# Nanobody design against a gp18 domain-containing protein

The target is the cyanophage baseplate Pam3 plug gp18 domain-containing protein from Azospirillum baldaniorum.

Target sequence: MAEFEIPTIPAAQRMTITLGGTIYQLAIDWNGAASCWVLDITDQGGLGLVQGVPLVTGVNLLEQVGYLLIGGARAEILVQSDNNPDLVPSYETLGSTGHLYFTTP

Starting nanobody, numbered sequentially along its chain: EVQLVESGGGQVETGGSLRLSCQASGSISSILAVAWFRQRPGKEREFVATIHYIGDSTTYGSSVKGRFTISRDNAKSTVYLQMNSLKPEDTAVYYCYAKTRYGSSWGQGTQVTVSS

All structures and changes in binding described here are computed, not measured.

## CDR2 along the target's Q13–T16 strand

The first design substitutes T to F at position 59, where the threonine packs against target Q13 and hydrogen-bonds to the backbone of R14. Computed against the starting sequence, the outcome is strongly positive for binding. F59 gives up the hydrogen bond but lies against both residues, while binder A35 gains contact with target I9, and binder I54 with target F4 and P7. The broad ring probably covers these long side chains better than threonine can. This design becomes the baseline.

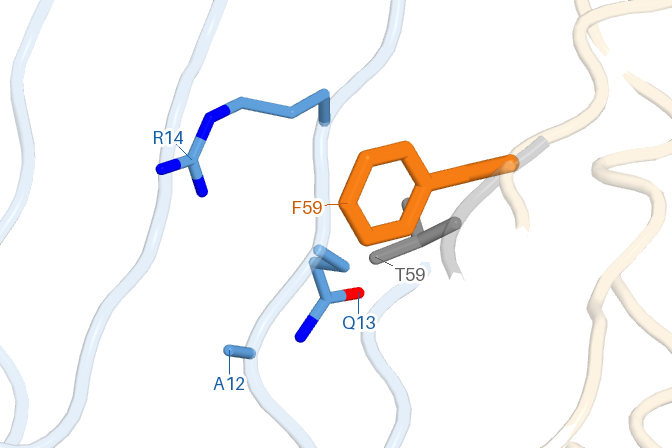
T to F at position 59, with the old side chain gray, the new one orange and target A12, Q13 and R14 blue. Here and below, any dashes link polar atoms that lie close in one sampled model; the description keeps to bonds found in a majority of the models.

Next come S to A at position 57 and G to Q at position 103. S57 contacts target M15 and hydrogen-bonds to the T16 backbone, while CDR3's G103 grazes target G95 and S96. Predicted binding deteriorates sharply, and no reliable complex emerges. Losing the serine hydroxyl or the glycine's flexibility could be responsible. The baseline stands.

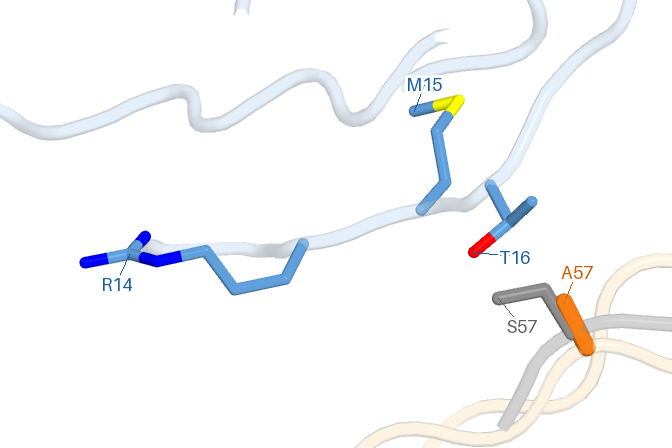
S to A at position 57, overlaid on the baseline pose, with target R14, M15 and T16.

## Facing the target's loops

S to F at position 104 replaces a small CDR3 residue resting on target S96. The predicted effect is very unfavorable, with no dependable binding pose. An aromatic ring may be too large beside this loop, and serine stays.

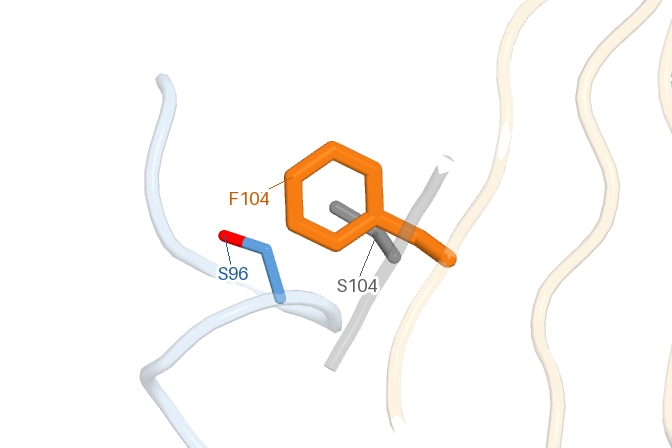
S to F at position 104, with target S96.

T to N at position 50 alters a CDR2 residue that packs against target I9. The model suggests this strongly disfavors complex formation. N50 still touches I9 and adds a hydrogen bond to the target's A12 backbone, and binder F59 also reaches A12. However, binder A35 loses target I9, and binder I54 loses target I17. Threonine's methyl group probably suits the nonpolar I9 better than an amide does, so an extra hydrogen bond need not pay off. T50 remains.

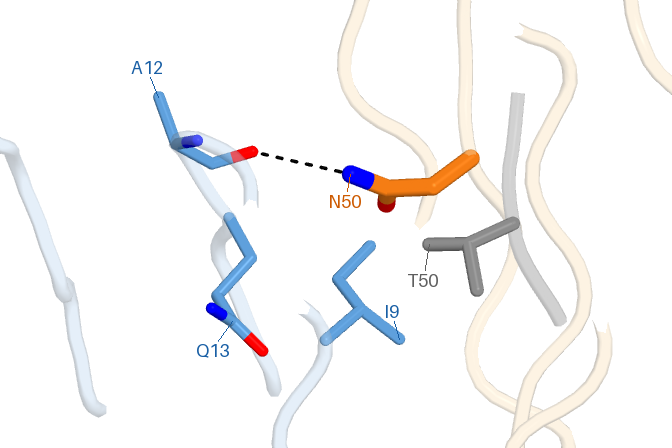
T to N at position 50, with target I9, A12 and Q13.

The next design pairs G to N at position 103 with S to Y at position 104. The glycine lightly brushes target G95 and S96, and the serine contacts S96. In the prediction, the pair seems to hurt badly, leaving the pose uncertain. This fits the earlier trouble with a ring at 104, though N103 may contribute. Neither is kept.

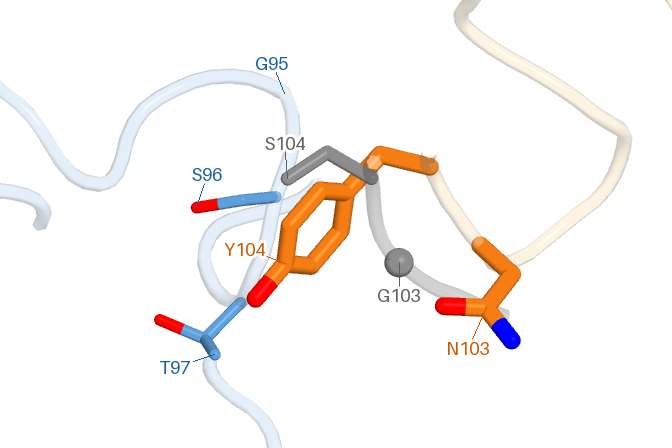
G to N at position 103 and S to Y at position 104, with target G95, S96 and T97.

A to F at position 33 enlarges a CDR1 residue that only skims target P7 and I9. Computed against the baseline, it is strongly negative for binding and yields no trustworthy complex. A light contact need not mean spare room, and the ring may crowd the target's loop. Alanine stays.

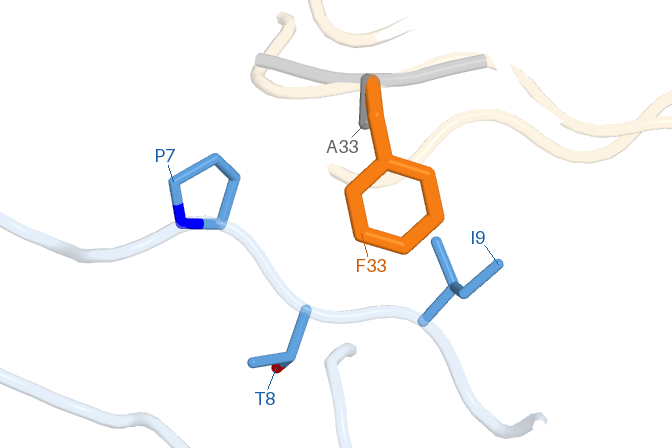
A to F at position 33, overlaid on the baseline pose, with target P7, T8 and I9.

In CDR3, R to E at position 101 accompanies Y to P at position 102. R101 has marginal contact with target E5 and H99, and Y102 with target D82 and S96. Modelled binding falls far below the baseline, without a settled pose. Glutamate could repel target E5, or proline could distort CDR3. Both are dropped.

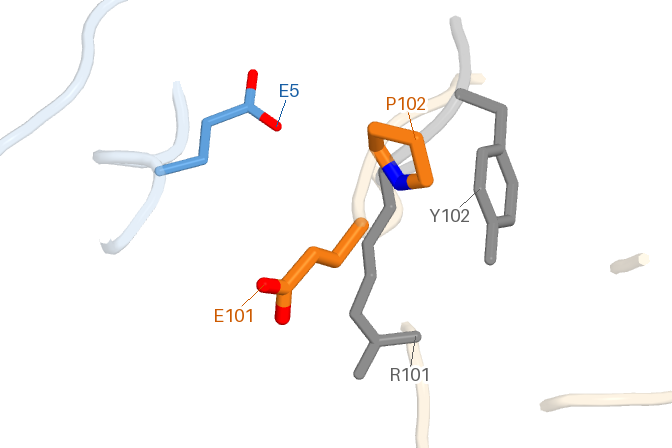
R to E at position 101 and Y to P at position 102, with target E5.

## Aromatic contacts around the target's I9–R14 segment

F to G at position 59 comes with Y to F at position 97. F59 covers target Q13 and R14, while Y97, at the base of CDR3, packs against target I9 and P10. The predicted effect is highly unfavorable, and the nanobody cannot be placed reliably. Removing the whole side chain at 59 seems a likelier cause than removing a hydroxyl at 97, but the two are not separated. The baseline holds.

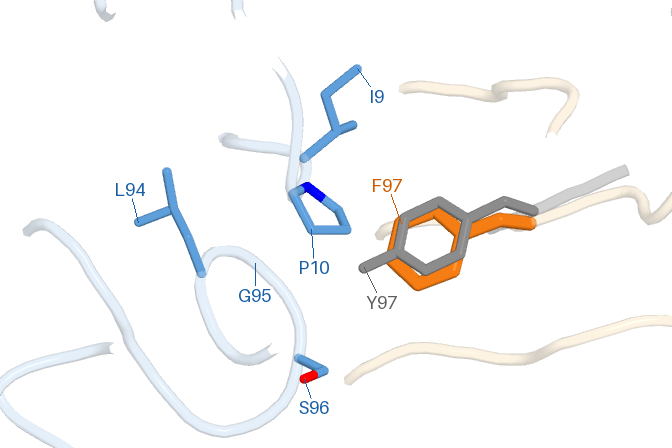
Y to F at position 97, with target I9, P10, L94, G95 and S96.

The same contacts are at stake with F to I at position 59 and Y to I at position 97. This pair is expected to strongly disfavor complex formation, and no convincing pose appears. Isoleucine is hydrophobic but branched rather than flat, so shape may matter at one or both sites. Both rings stay.

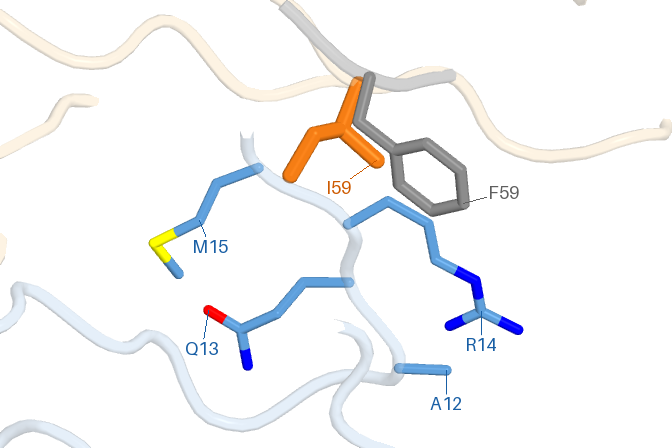
F to I at position 59, overlaid on the baseline pose, with target A12 through M15.

## The surface around target P7 and S96

L to F at position 32 is combined with G to A at position 103. CDR1's L32 lies against target E5 and P7, and G103 just reaches target G95 and S96. The changes seem to do major harm to predicted binding, leaving no credible pose. The ring may be too bulky, or CDR3 may need its glycine. Neither is carried forward.

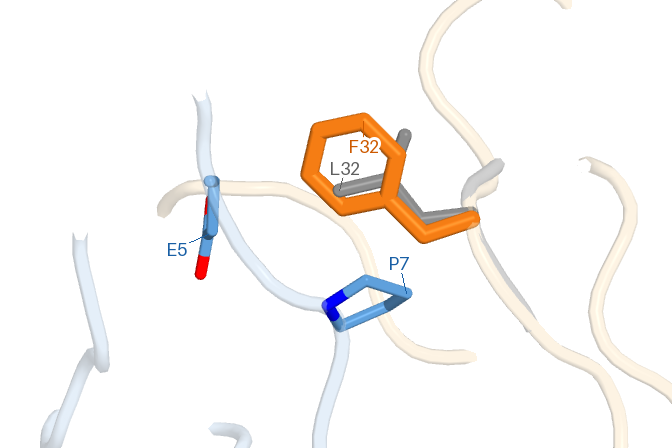
L to F at position 32, overlaid on the baseline pose, with target E5 and P7.

Next are I to T at position 54 and S to V at position 104. CDR2's I54 touches target F4, P7 and I17, and S104 touches target S96. Computed against the baseline, the outcome is positive for binding. T54 keeps P7 and I17, loses F4 and hydrogen-bonds to the target's T16 backbone, while V104 stays on S96.

Nearby, binder H52 gains packing on target Q13 and a hydrogen bond to the P7 backbone, and binder F59 reaches target A12. Binder A35 loses target I9, and binder K99 loses a hydrogen bond to target H99. Threonine may suit a partly polar edge, and valine may fit where rings do not, but neither can take sole credit. This is the new baseline.

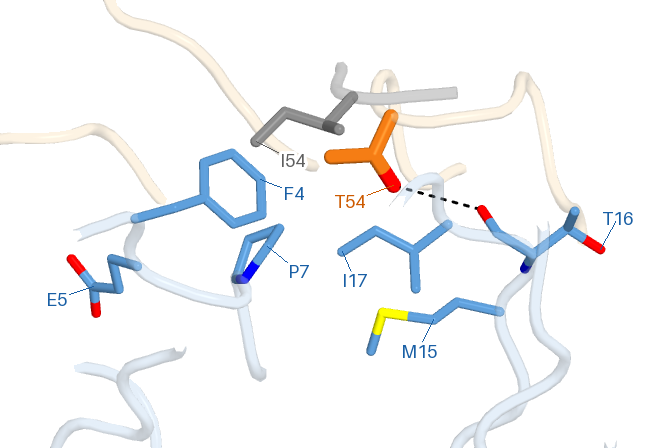
I to T at position 54, with target F4, E5, P7, M15, T16 and I17.

L to I at position 32 then joins H to F at position 52. L32 now contacts target P7. CDR2's H52 packs against target P7, Q13 and M15, hydrogen-bonding to Q13 and the P7 backbone. Predicted binding improves over the baseline. I32 touches both E5 and P7, while F52 keeps the histidine's packing partners without its hydrogen bonds.

Binder T54 trades its hydrogen bond for contact with target F4, binder S57 adds packing on target T16, and binder K99 leaves target P7. A nonpolar ring plausibly suits the proline and methionine, although I32 may share the gain. Both substitutions enter the baseline.

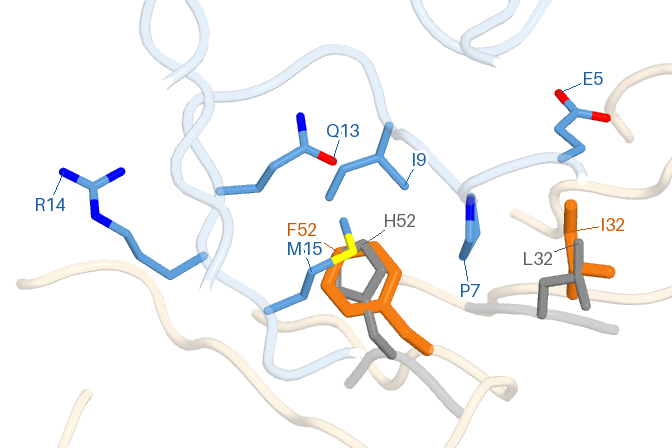
L to I at position 32 and H to F at position 52, with target E5, P7, I9, Q13, R14 and M15.

## The base of CDR3

K to G at position 99 removes a side chain that, in this baseline, forms a salt bridge with target E5, packs against G95, and hydrogen-bonds to H99 and the G95 backbone. The computed effect is severely unfavorable, with no secure pose. The lysine probably anchors CDR3 through its charge and reach, though glycine may also loosen the loop. K99 stays.

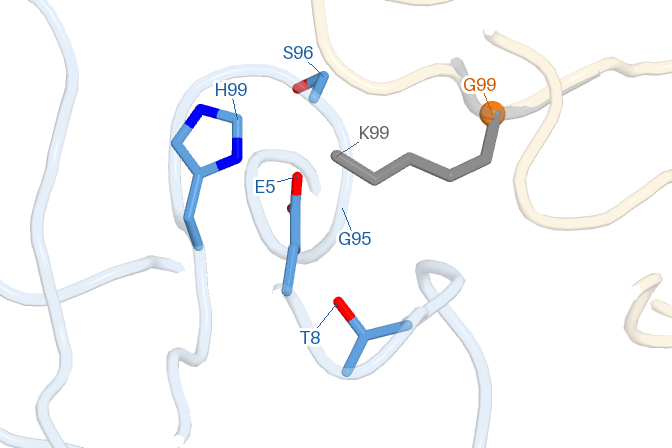
K to G at position 99, overlaid on the baseline pose, with target E5, T8, G95, S96 and H99.

Y to R at position 97 replaces the ring against target I9 and P10. This likely disfavors complex formation by a wide margin, as the model finds no reliable arrangement. A charged group is presumably costly against these nonpolar residues, and it is not adopted.

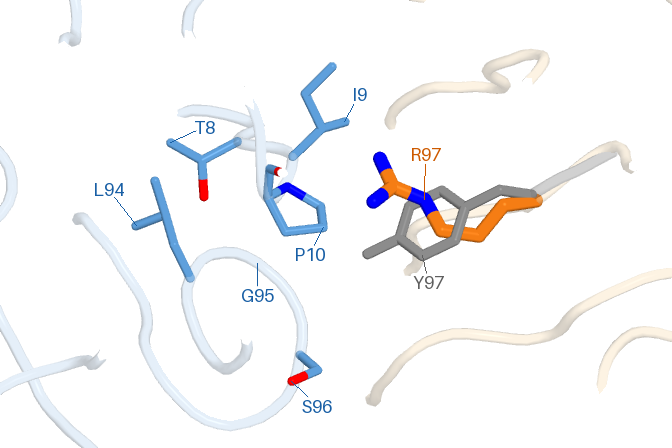
Y to R at position 97, overlaid on the baseline pose, with target I9, P10 and nearby loop residues.

Y to L at position 97 changes the same contact with target I9 and P10. It seems to do essentially nothing to predicted binding. L97 keeps P10 but loses I9, and the binder's framework residue F37 loses P10. The reduced contacts do not explain the even result, but nonpolar character appears to matter more here than a ring. The baseline keeps tyrosine.

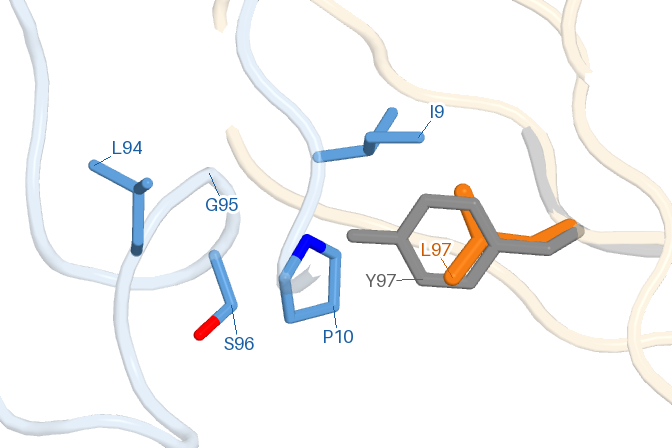
Y to L at position 97, with target I9, P10, L94, G95 and S96.

## CDR1 and CDR2 across target E5–T16

T to Y at position 50 is paired with F to W at position 52. T50 rests on target I9, and F52 on target P7, Q13 and M15. Computed against the baseline, the pair is strongly negative for binding, with no well-defined complex. Enlarging both neighbors probably overfills the space, and neither is kept.

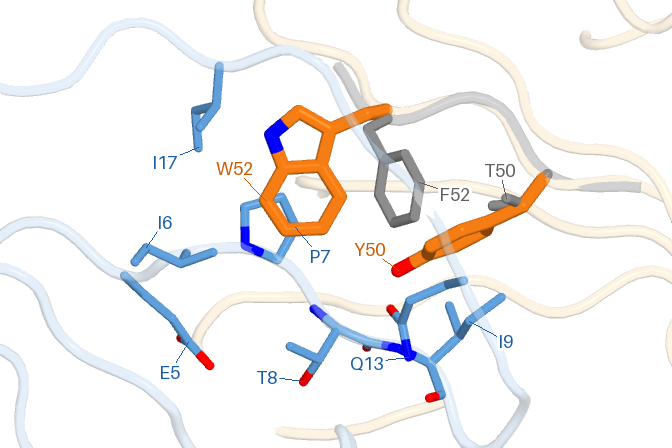
T to Y at position 50 and F to W at position 52, overlaid on the baseline pose, with target residues including P7, I9 and Q13.

I to P at position 32 comes with T to Q at position 50. I32 contacts target E5 and P7, and T50 contacts target I9. Predicted binding worsens greatly, and the pose becomes unreliable. Proline may bend CDR1, while glutamine, like asparagine earlier, may be a poor partner for I9. The baseline is unchanged.

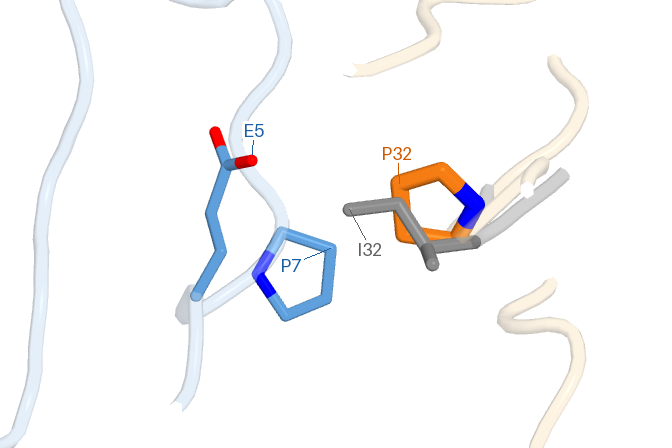
I to P at position 32, overlaid on the baseline pose, with target E5 and P7.

S to N at position 57 accompanies F to H at position 59. S57 packs against target M15 and T16 and hydrogen-bonds to the T16 backbone, while F59 covers target Q13 and R14. The predicted effect is very unfavorable. Yet both new residues preserve those interactions, and H59 adds a hydrogen bond to the target's A12 backbone. The contacts do not explain the loss, though burying more polar groups may be costly. Both are discarded.

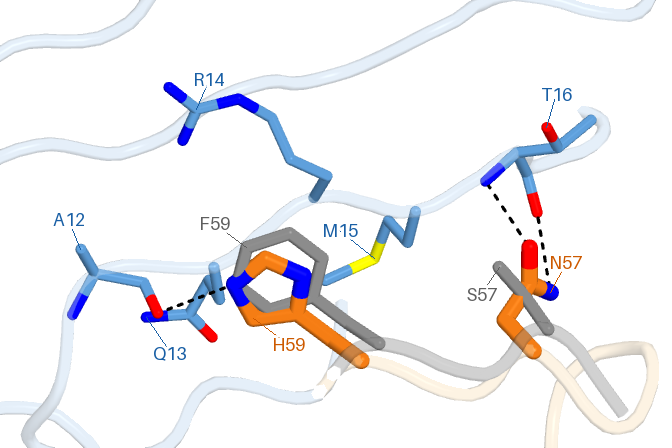
S to N at position 57 and F to H at position 59, with target A12 through T16.

## What the target wants from a binder

The best design carries I32, F52, T54, F59 and V104. It has a confidently modelled interface and is predicted to bind far better than the starting nanobody.

Final sequence: EVQLVESGGGQVETGGSLRLSCQASGSISSIIAVAWFRQRPGKEREFVATIFYTGDSTFYGSSVKGRFTISRDNAKSTVYLQMNSLKPEDTAVYYCYAKTRYGVSWGQGTQVTVSS

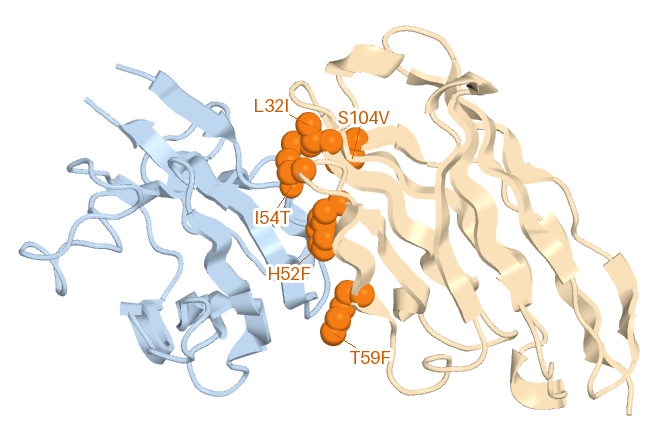
The whole final complex, with the target pale blue, the binder pale orange and side chains that differ from the start as orange spheres.

The predictions favor nonpolar packing across the target's P7–P10 loop and Q13–M15 strand. Binder F59, on target Q13 and R14, is the only gain traced to a single substitution. They also favor binder F52 with I32 around target P7, and T54 with V104 at the edges, each supported only as a pair. Target I9, P10 and A11 are covered by the binder's compact T50, its untested framework residues F37 and F47, and a nonpolar side chain at 97, either tyrosine or leucine.

Among polar contacts, the predictions favor keeping binder K99 against target E5, G95 and H99. Binder S57 on the target's T16 backbone and the flexible binder G103 also look worth keeping, though both are changed only alongside other residues.

The predictions argue against phenylalanine at binder position 33, aromatic rings at 104, arginine at 97 and amides or bulk at 50. Paired changes also suggest caution with proline at 32 or 102 and glutamate at 101. On this surface, well-fitted packing appears to count for more than added hydrogen bonds.